Researcher: The target is the mRNA nuclease HepT from Shewanella oneidensis: MNDIIINKIATIKRCIKRIQQVYGDGSQFKQDFTLQDSVILNLQRCCEACIDIANHINRQQQLGIPQSSRDSFTLLAQNNLITQPLSDNLKKMVGLRNIAVHDYQELNLDIVVHVVQHHLEDFEQFIDVIKAE

The starting nanobody, numbered sequentially along its chain, is: ELQLVESGGGLVQAGGSLTVSCAASGRIEEYWGFAWSRQAPGKERELVAGIYNGGIILYADTVKGRFTISRDNAKNTLYLQMNSLKPEDTAMYYCAAGFGFGVSSVAGYEYWGQGTQVTVSG

Predicted complex (target, then binder):
Amino acid sequence: MNDIIINKIATIKRCIKRIQQVYGDGSQFKQDFTLQDSVILNLQRCCEACIDIANHINRQQQLGIPQSSRDSFTLLAQNNLITQPLSDNLKKMVGLRNIAVHDYQELNLDIVVHVVQHHLEDFEQFIDVIKAE
Amino acid sequence: ELQLVESGGGLVQAGGSLTVSCAASGRIEEYWGFAWSRQAPGKERELVAGIYNGGIILYADTVKGRFTISRDNAKNTLYLQMNSLKPEDTAMYYCAAGFGFGVSSVAGYEYWGQGTQVTVSG
């Protein structure tokens, strides 16, 4: 496994752990901007690392030139490296990252809560699939 | 990029019903949410209905109980069924997609269609 991919996997794992630690039981999340900033930043870092891994694999295996960050996951799914449902969920996370980078004040906290509660495992599933190759 | 094409607009009598559709060029499961907006002449665009990941559906108060948003993932199509139409519902109706949520702000809705005209005559 490539050193770049190994480093990106470590980043994702560290960010997931930080999100879980900071979010805790979630009771303070909507009232505390510091908790919100930390969770959102670490989600953004997870998304960026997944995009970087996908781009690296697409280039390494000559699967095509992605036209966008979402397209990077499309190429992986078309080549059976990830499932279609996983690709769909990772593409949703690109949307989260795009808002966090460009329109942070417009990011809906209910979506962030939903991602922390139900979609952190999407990043772990991606790691598991990449490691198995 | 995702392209959205609305259809089904037209002229309808007050009290009548009309359904508008929005065809997406790609898998709608890749996006967090979809919304319908409308813009009447001389007025600001307003979001009227949204459907989001996890099955969440939200409506503006002005259309609650009269409008129903739905989607068909297999056809990559979004629908807005409009019942009990009033002249004030006359507008260009646009569908939108992206990482937006709710009907209070257009933020996060990255992709927009060209619109379909709905005219409600008294």
């Amino acid at each position: 496994m490539n050193d770049i991919i190994i480093n990106k996997i470590a980043t994702i794992k560290r960010c997931i752990k930080r999100i879980q630690q900071v979010y805790g039981d979630g009771s303070q999340f909507k009232q505390d901007f510091t908790l919100q900033d930390s969770v959102i930043l670490n989600l953004q870092r997870c998304c960026e690392a997944c995009i970087d891994i996908a781009n690296h694999i697409n280039r390494q295996q000559q699967l095509g030139i992605p036209q966008s960050s979402r397209d990077s996951f499309t190429l992986l799914a078309q080549n059976n490296l990830i499932t279609q449902p996983l690709s769909d969920n990772l593409k949703k996370m690109v949307g989260l990252r795009n808002i966090a980078v460009h329109d942070y004040q417009e990011l809906n906290l209910d979506i962030v809560v939903h991602v922390v509660q139900h979609h952190l495992e999407d990043f772990e599933q991606f790691i598991d699939v990449i490691k198995a190759e | 990029e995702l392209q959205l094409v609305e259809s089904g607009g037209g002229l309808v009598q007050a009290g009548g019903s009309l359904t508008v559709s929005c065809a997406a060029s790609g898998r709608i499961e890749e996006y967090w949410g979809f919304a319908w907006s409308r813009q009447a002449p001389g007025k600001e665009r307003e979001l009227v209905a949204g459907i989001y990941n996890g099955g969440i559906i939200l409506y503006a108060d002005t259309v609650k109980g009269r409008f129903t948003i739905s989607r068909d993932n297999a056809k990559n199509t979004l629908y807005l069924q409009m019942n009990s139409l009033k002249p004030e519902d006359t507008a260009m109706y646009y569908c939108a997609a992206g990482f937006g949520f709710g009907v209070s702000s257009v933020a996060g809705y990255e992709y927009w269609g060209q619109g379909t005209q709905v005219t409600v005559s008294g």

Modeller: All structures and binding effects here come from computation rather than measurement.

Researcher: What happens with N to W at binder position 53 and F to D at position 99?

Modeller: Together they are predicted to strengthen binding, and this variant becomes the parent. In CDR2, W53 trades asparagine's hydrogen bonds to target K92 and H114 for broader packing across the helical residues K92, M93, H114, V115 and H119. In CDR3, D99 gives up hydrophobic contacts with target L96, L107 and I111 but gains a salt bridge to R70 and a hydrogen bond to N98. Either substitution could supply the benefit.

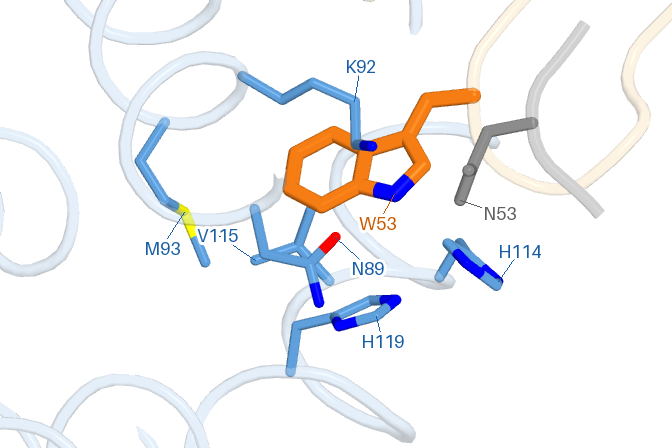
N to W at position 53 beside target K92, M93, H114 and H119, with the old side chain gray, the new one orange and target residues blue. Throughout, dashed lines are the polar contacts of just the one model drawn; the discussion ignores those that don't recur across predictions.

Researcher: And E to H at position 30, in CDR1?

Modeller: That is predicted to weaken binding. Histidine hydrogen-bonds to target K91 and, through its backbone, to R70, but glutamate's salt bridge to K91 is gone. That charge pair may outweigh the cost of having glutamate near target D88.

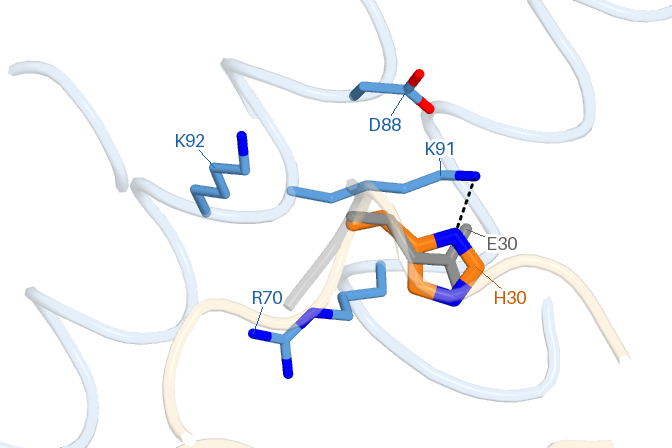
E to H at position 30, with target R70, D88, K91 and K92.

Researcher: What about E to D at position 30 with W to N at position 53?

Modeller: Predicted binding stays about the same, so the parent is kept. The shorter D30 has no stable contact, and N53 only grazes target H114. The nanobody also sits differently on the target, which makes this a poor test of either position.

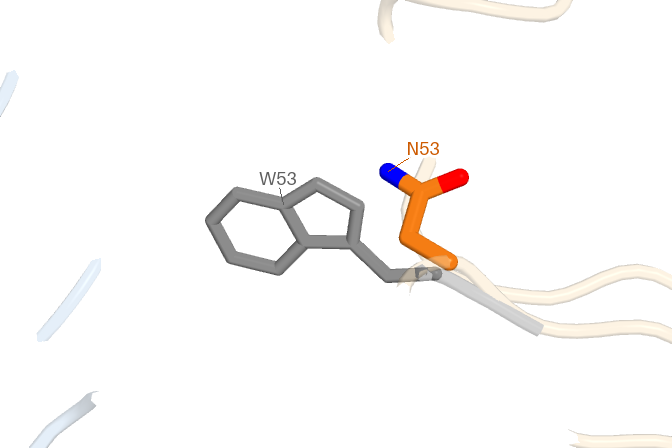
W to N at position 53, with the old binder laid onto the new pose.

Researcher: Y to E at position 31, together with G to N at position 54?

Modeller: This pair is predicted to weaken binding greatly. In the parent, Y31 rests against target R70 and G54 lightly touches target H114. The variant cannot be placed reliably, so its contacts offer no explanation.

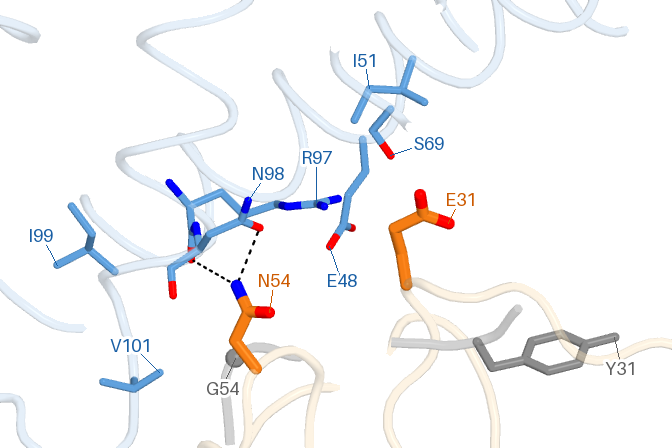
Y to E at position 31 and G to N at position 54, with the old binder laid onto the new pose near target S69, R97, N98 and I99.

Researcher: How do R to K at position 27 and E to Y at position 30 fare?

Modeller: Much weaker binding is predicted. The parent's R27 lies against target Q84 and pairs with D88, while its E30 pairs with target K91. Lysine has less reach and tyrosine lacks the negative charge, so both salt bridges may suffer, but there is no trustworthy pose to confirm it.

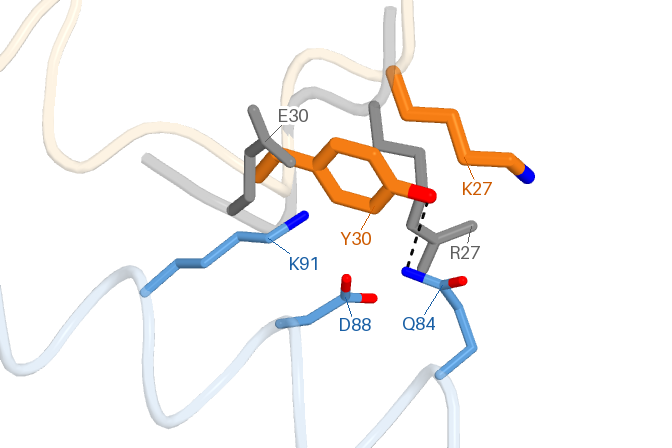
R to K at position 27 and E to Y at position 30, with target Q84, D88 and K91.

Researcher: What does G to N at position 54 do alone?

Modeller: By itself it is predicted to weaken binding sharply. Asparagine adds packing against target I111 and H114, but its binder neighbours shift: W53 leaves target M93, and I56 leaves target I111. Glycine's small size or backbone flexibility probably lets CDR2 settle. This substitution could also account for the earlier loss when it was paired with E31.

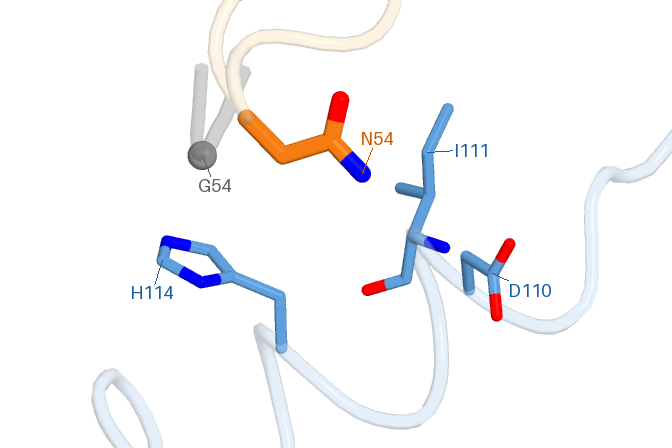
G to N at position 54, with target D110, I111 and H114.

Researcher: And E to K at position 30 plus G to V at position 100?

Modeller: The prediction is a large loss of binding. Lysine reverses the charge facing target K91, and valine may constrain CDR3 where glycine makes no lasting contact. With the pose uncertain, both explanations are tentative.

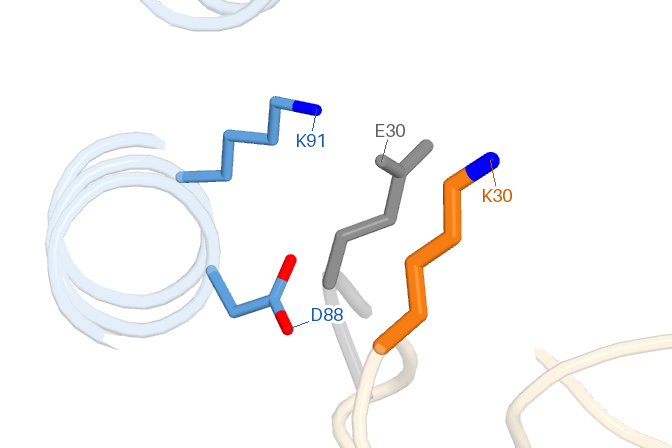
E to K at position 30, with target D88 and K91.

Researcher: What about W to D at position 53 with I to S at position 56?

Modeller: Binding is predicted to be essentially unchanged, and the parent stays. D53 replaces broad packing with a salt bridge to target K92 and hydrogen bonds to H114 and H119. S56 loses isoleucine's contacts with target D110 and I111. The polar bonds may offset the lost packing, suggesting that this patch accepts more than one chemistry.

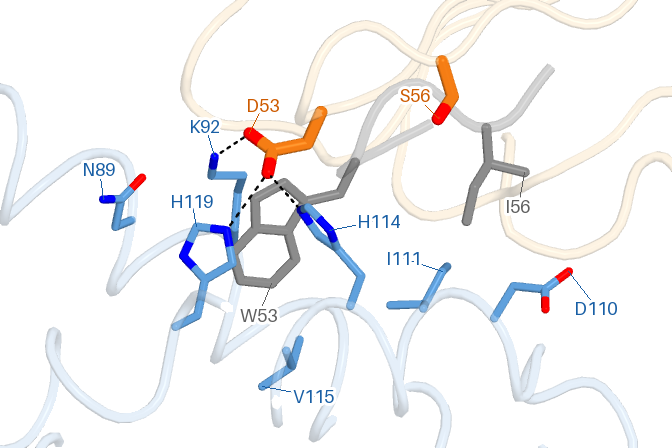
W to D at position 53 and I to S at position 56, with target K92, D110, I111, H114 and H119.

Researcher: W to L at position 53?

Modeller: Leucine is predicted to weaken binding. It only skims target K92, M93, H114, V115 and H119, where tryptophan packs closely. It seems too small to cover the patch, and it cannot make the polar bonds that aspartate does.

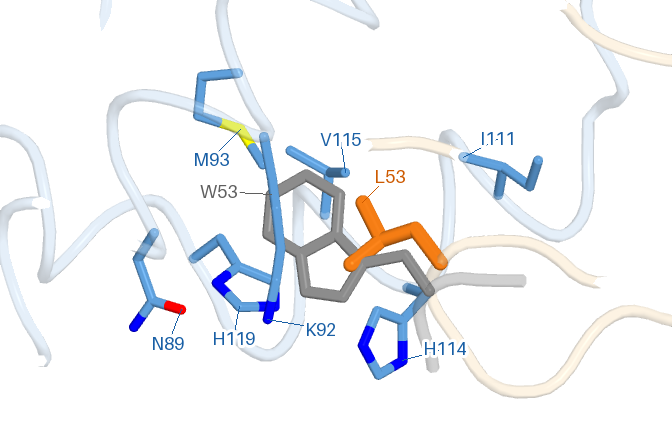
W to L at position 53, with target K92, M93, H114, V115 and H119.

Researcher: How about W to A at position 32 and A to S at position 107?

Modeller: These are predicted to strengthen binding, and both carry forward. In CDR1, A32 keeps contact with target K92 but gives up G95, L96, I99, L107 and I111. In CDR3, the S107 hydroxyl hydrogen-bonds to the target loop residue D103, which alanine hardly reaches. Binder E30 also gains a salt bridge and a backbone hydrogen bond to target R70, and binder Y52 meets target I111. Removing the bulky ring may let the loops seat better, though neither substitution is tested alone.

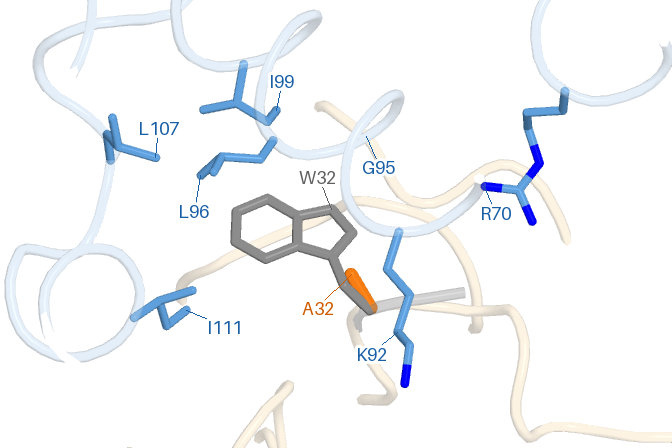
W to A at position 32, with target K92, G95, L96, I99, L107 and I111.

Researcher: What follows from E to R at position 29?

Modeller: Predicted binding strengthens, making this the new parent. Both residues make the same backbone hydrogen bond to target K92, so the direct contact does not explain it. Arginine may be more comfortable near the acidic target D88. Elsewhere, binder I56 gains contact with target H114, while binder L58 and the F101 backbone engage target N108.

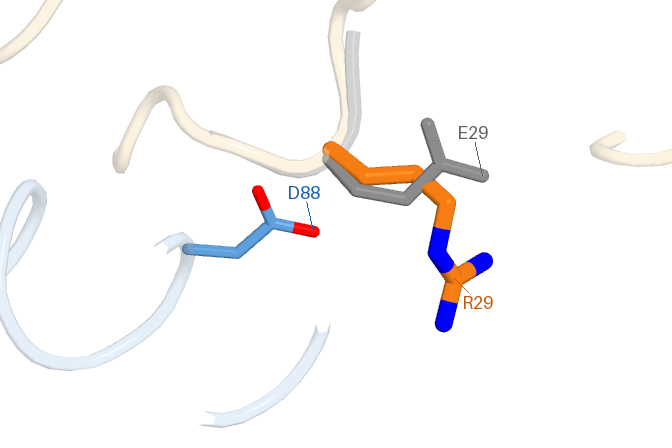
E to R at position 29, with target D88.

Researcher: And F to V at position 101, in CDR3?

Modeller: It is predicted to weaken binding severely. The phenyl ring covers a hydrophobic surface formed by target G95, L96, I99, L107 and I111. Valine reaches only I99, I111 and E106, and the backbone hydrogen bond to target N108 disappears. Binder E30 also loses its salt bridge to target R70. In this arrangement, the smaller side chain probably leaves the surface underfilled.

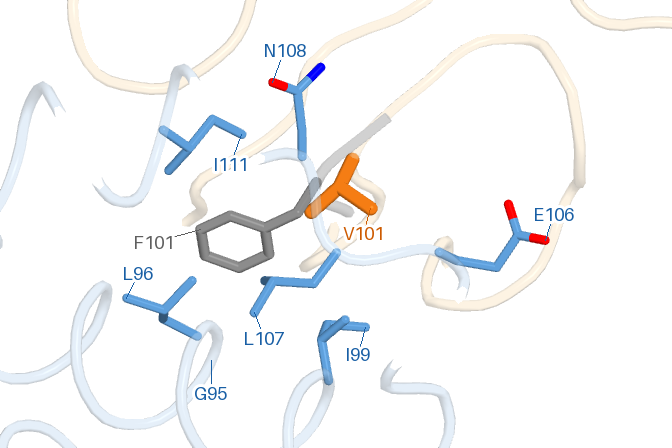
F to V at position 101, with target G95, L96, I99, L107, N108 and I111.

Researcher: I to Y at position 56?

Modeller: Weaker binding is expected. Tyrosine still touches target D110 and H114 but loses I111. Over in CDR1, R27 separates from target Q84 and D88, and E30 loses its salt bridge to target R70. The larger ring may nudge the whole nanobody.

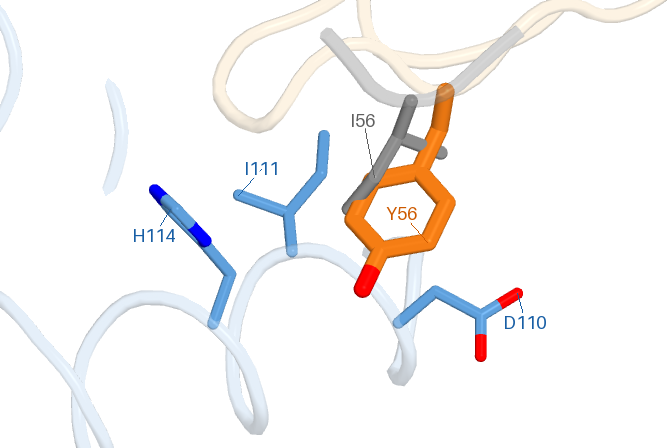
I to Y at position 56, with target D110, I111 and H114.

Researcher: What if E to R at position 30 accompanies F to V at position 101?

Modeller: The combination leaves predicted binding about level with the parent, which is retained. R30 forms a salt bridge with target D88, though near the like-charged K91, while binder R27 loses its own bridge to D88. V101 only brushes target I99, but binder V103 picks up target E106 and N108. Since valine alone is so costly, R30 appears to compensate, perhaps by rearranging the contacts.

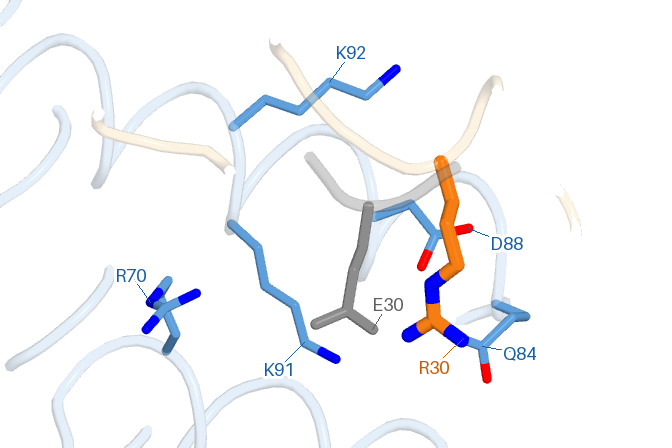
E to R at position 30, with target R70, Q84, D88, K91 and K92.

Researcher: Which variant ranks highest overall?

Modeller: The one carrying R29, A32, W53, D99 and S107, which is predicted to bind far more strongly than the start and has a confidently modelled interface: ELQLVESGGGLVQAGGSLTVSCAASGRIREYAGFAWSRQAPGKERELVAGIYWGGIILYADTVKGRFTISRDNAKNTLYLQMNSLKPEDTAMYYCAAGDGFGVSSVSGYEYWGQGTQVTVSG

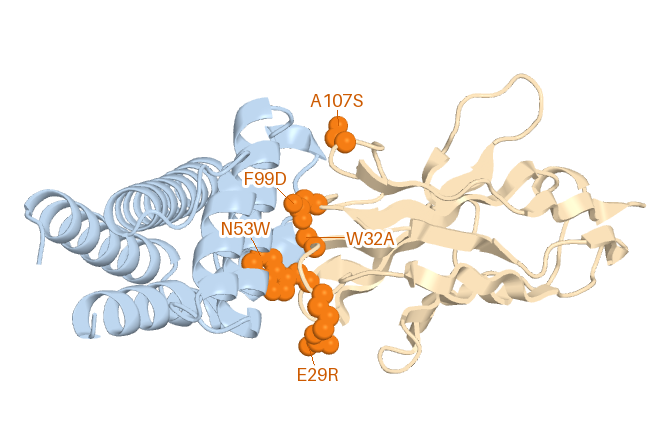
The final complex, with the target pale blue, the binder pale orange and side chains that differ from the start as orange spheres.

Researcher: What does this target want from a binder?

Modeller: The predictions favor aromatic packing supported by matched charges. Binder F101 covers the hydrophobic surface around target L96 and I111, W53 spans the patch from target K92 to H119, and I56 sits against target I111 and H114. The acidic binder residues E30 and D99 pair with target R70, E30 also pairs with target K91, and the basic R27 pairs with target D88. Arginine is preferred to glutamate at binder position 29, and the small A32 and hydrogen-bonding S107 are favored as a pair.

As single substitutions, the predictions disfavor asparagine in place of G54 and valine at 101 most strongly, followed by histidine at 30, leucine at 53 and tyrosine at 56. Context matters, however: D53 with S56, and R30 with V101, each roughly preserve predicted binding, so a side chain is best judged alongside the substitutions that accompany it.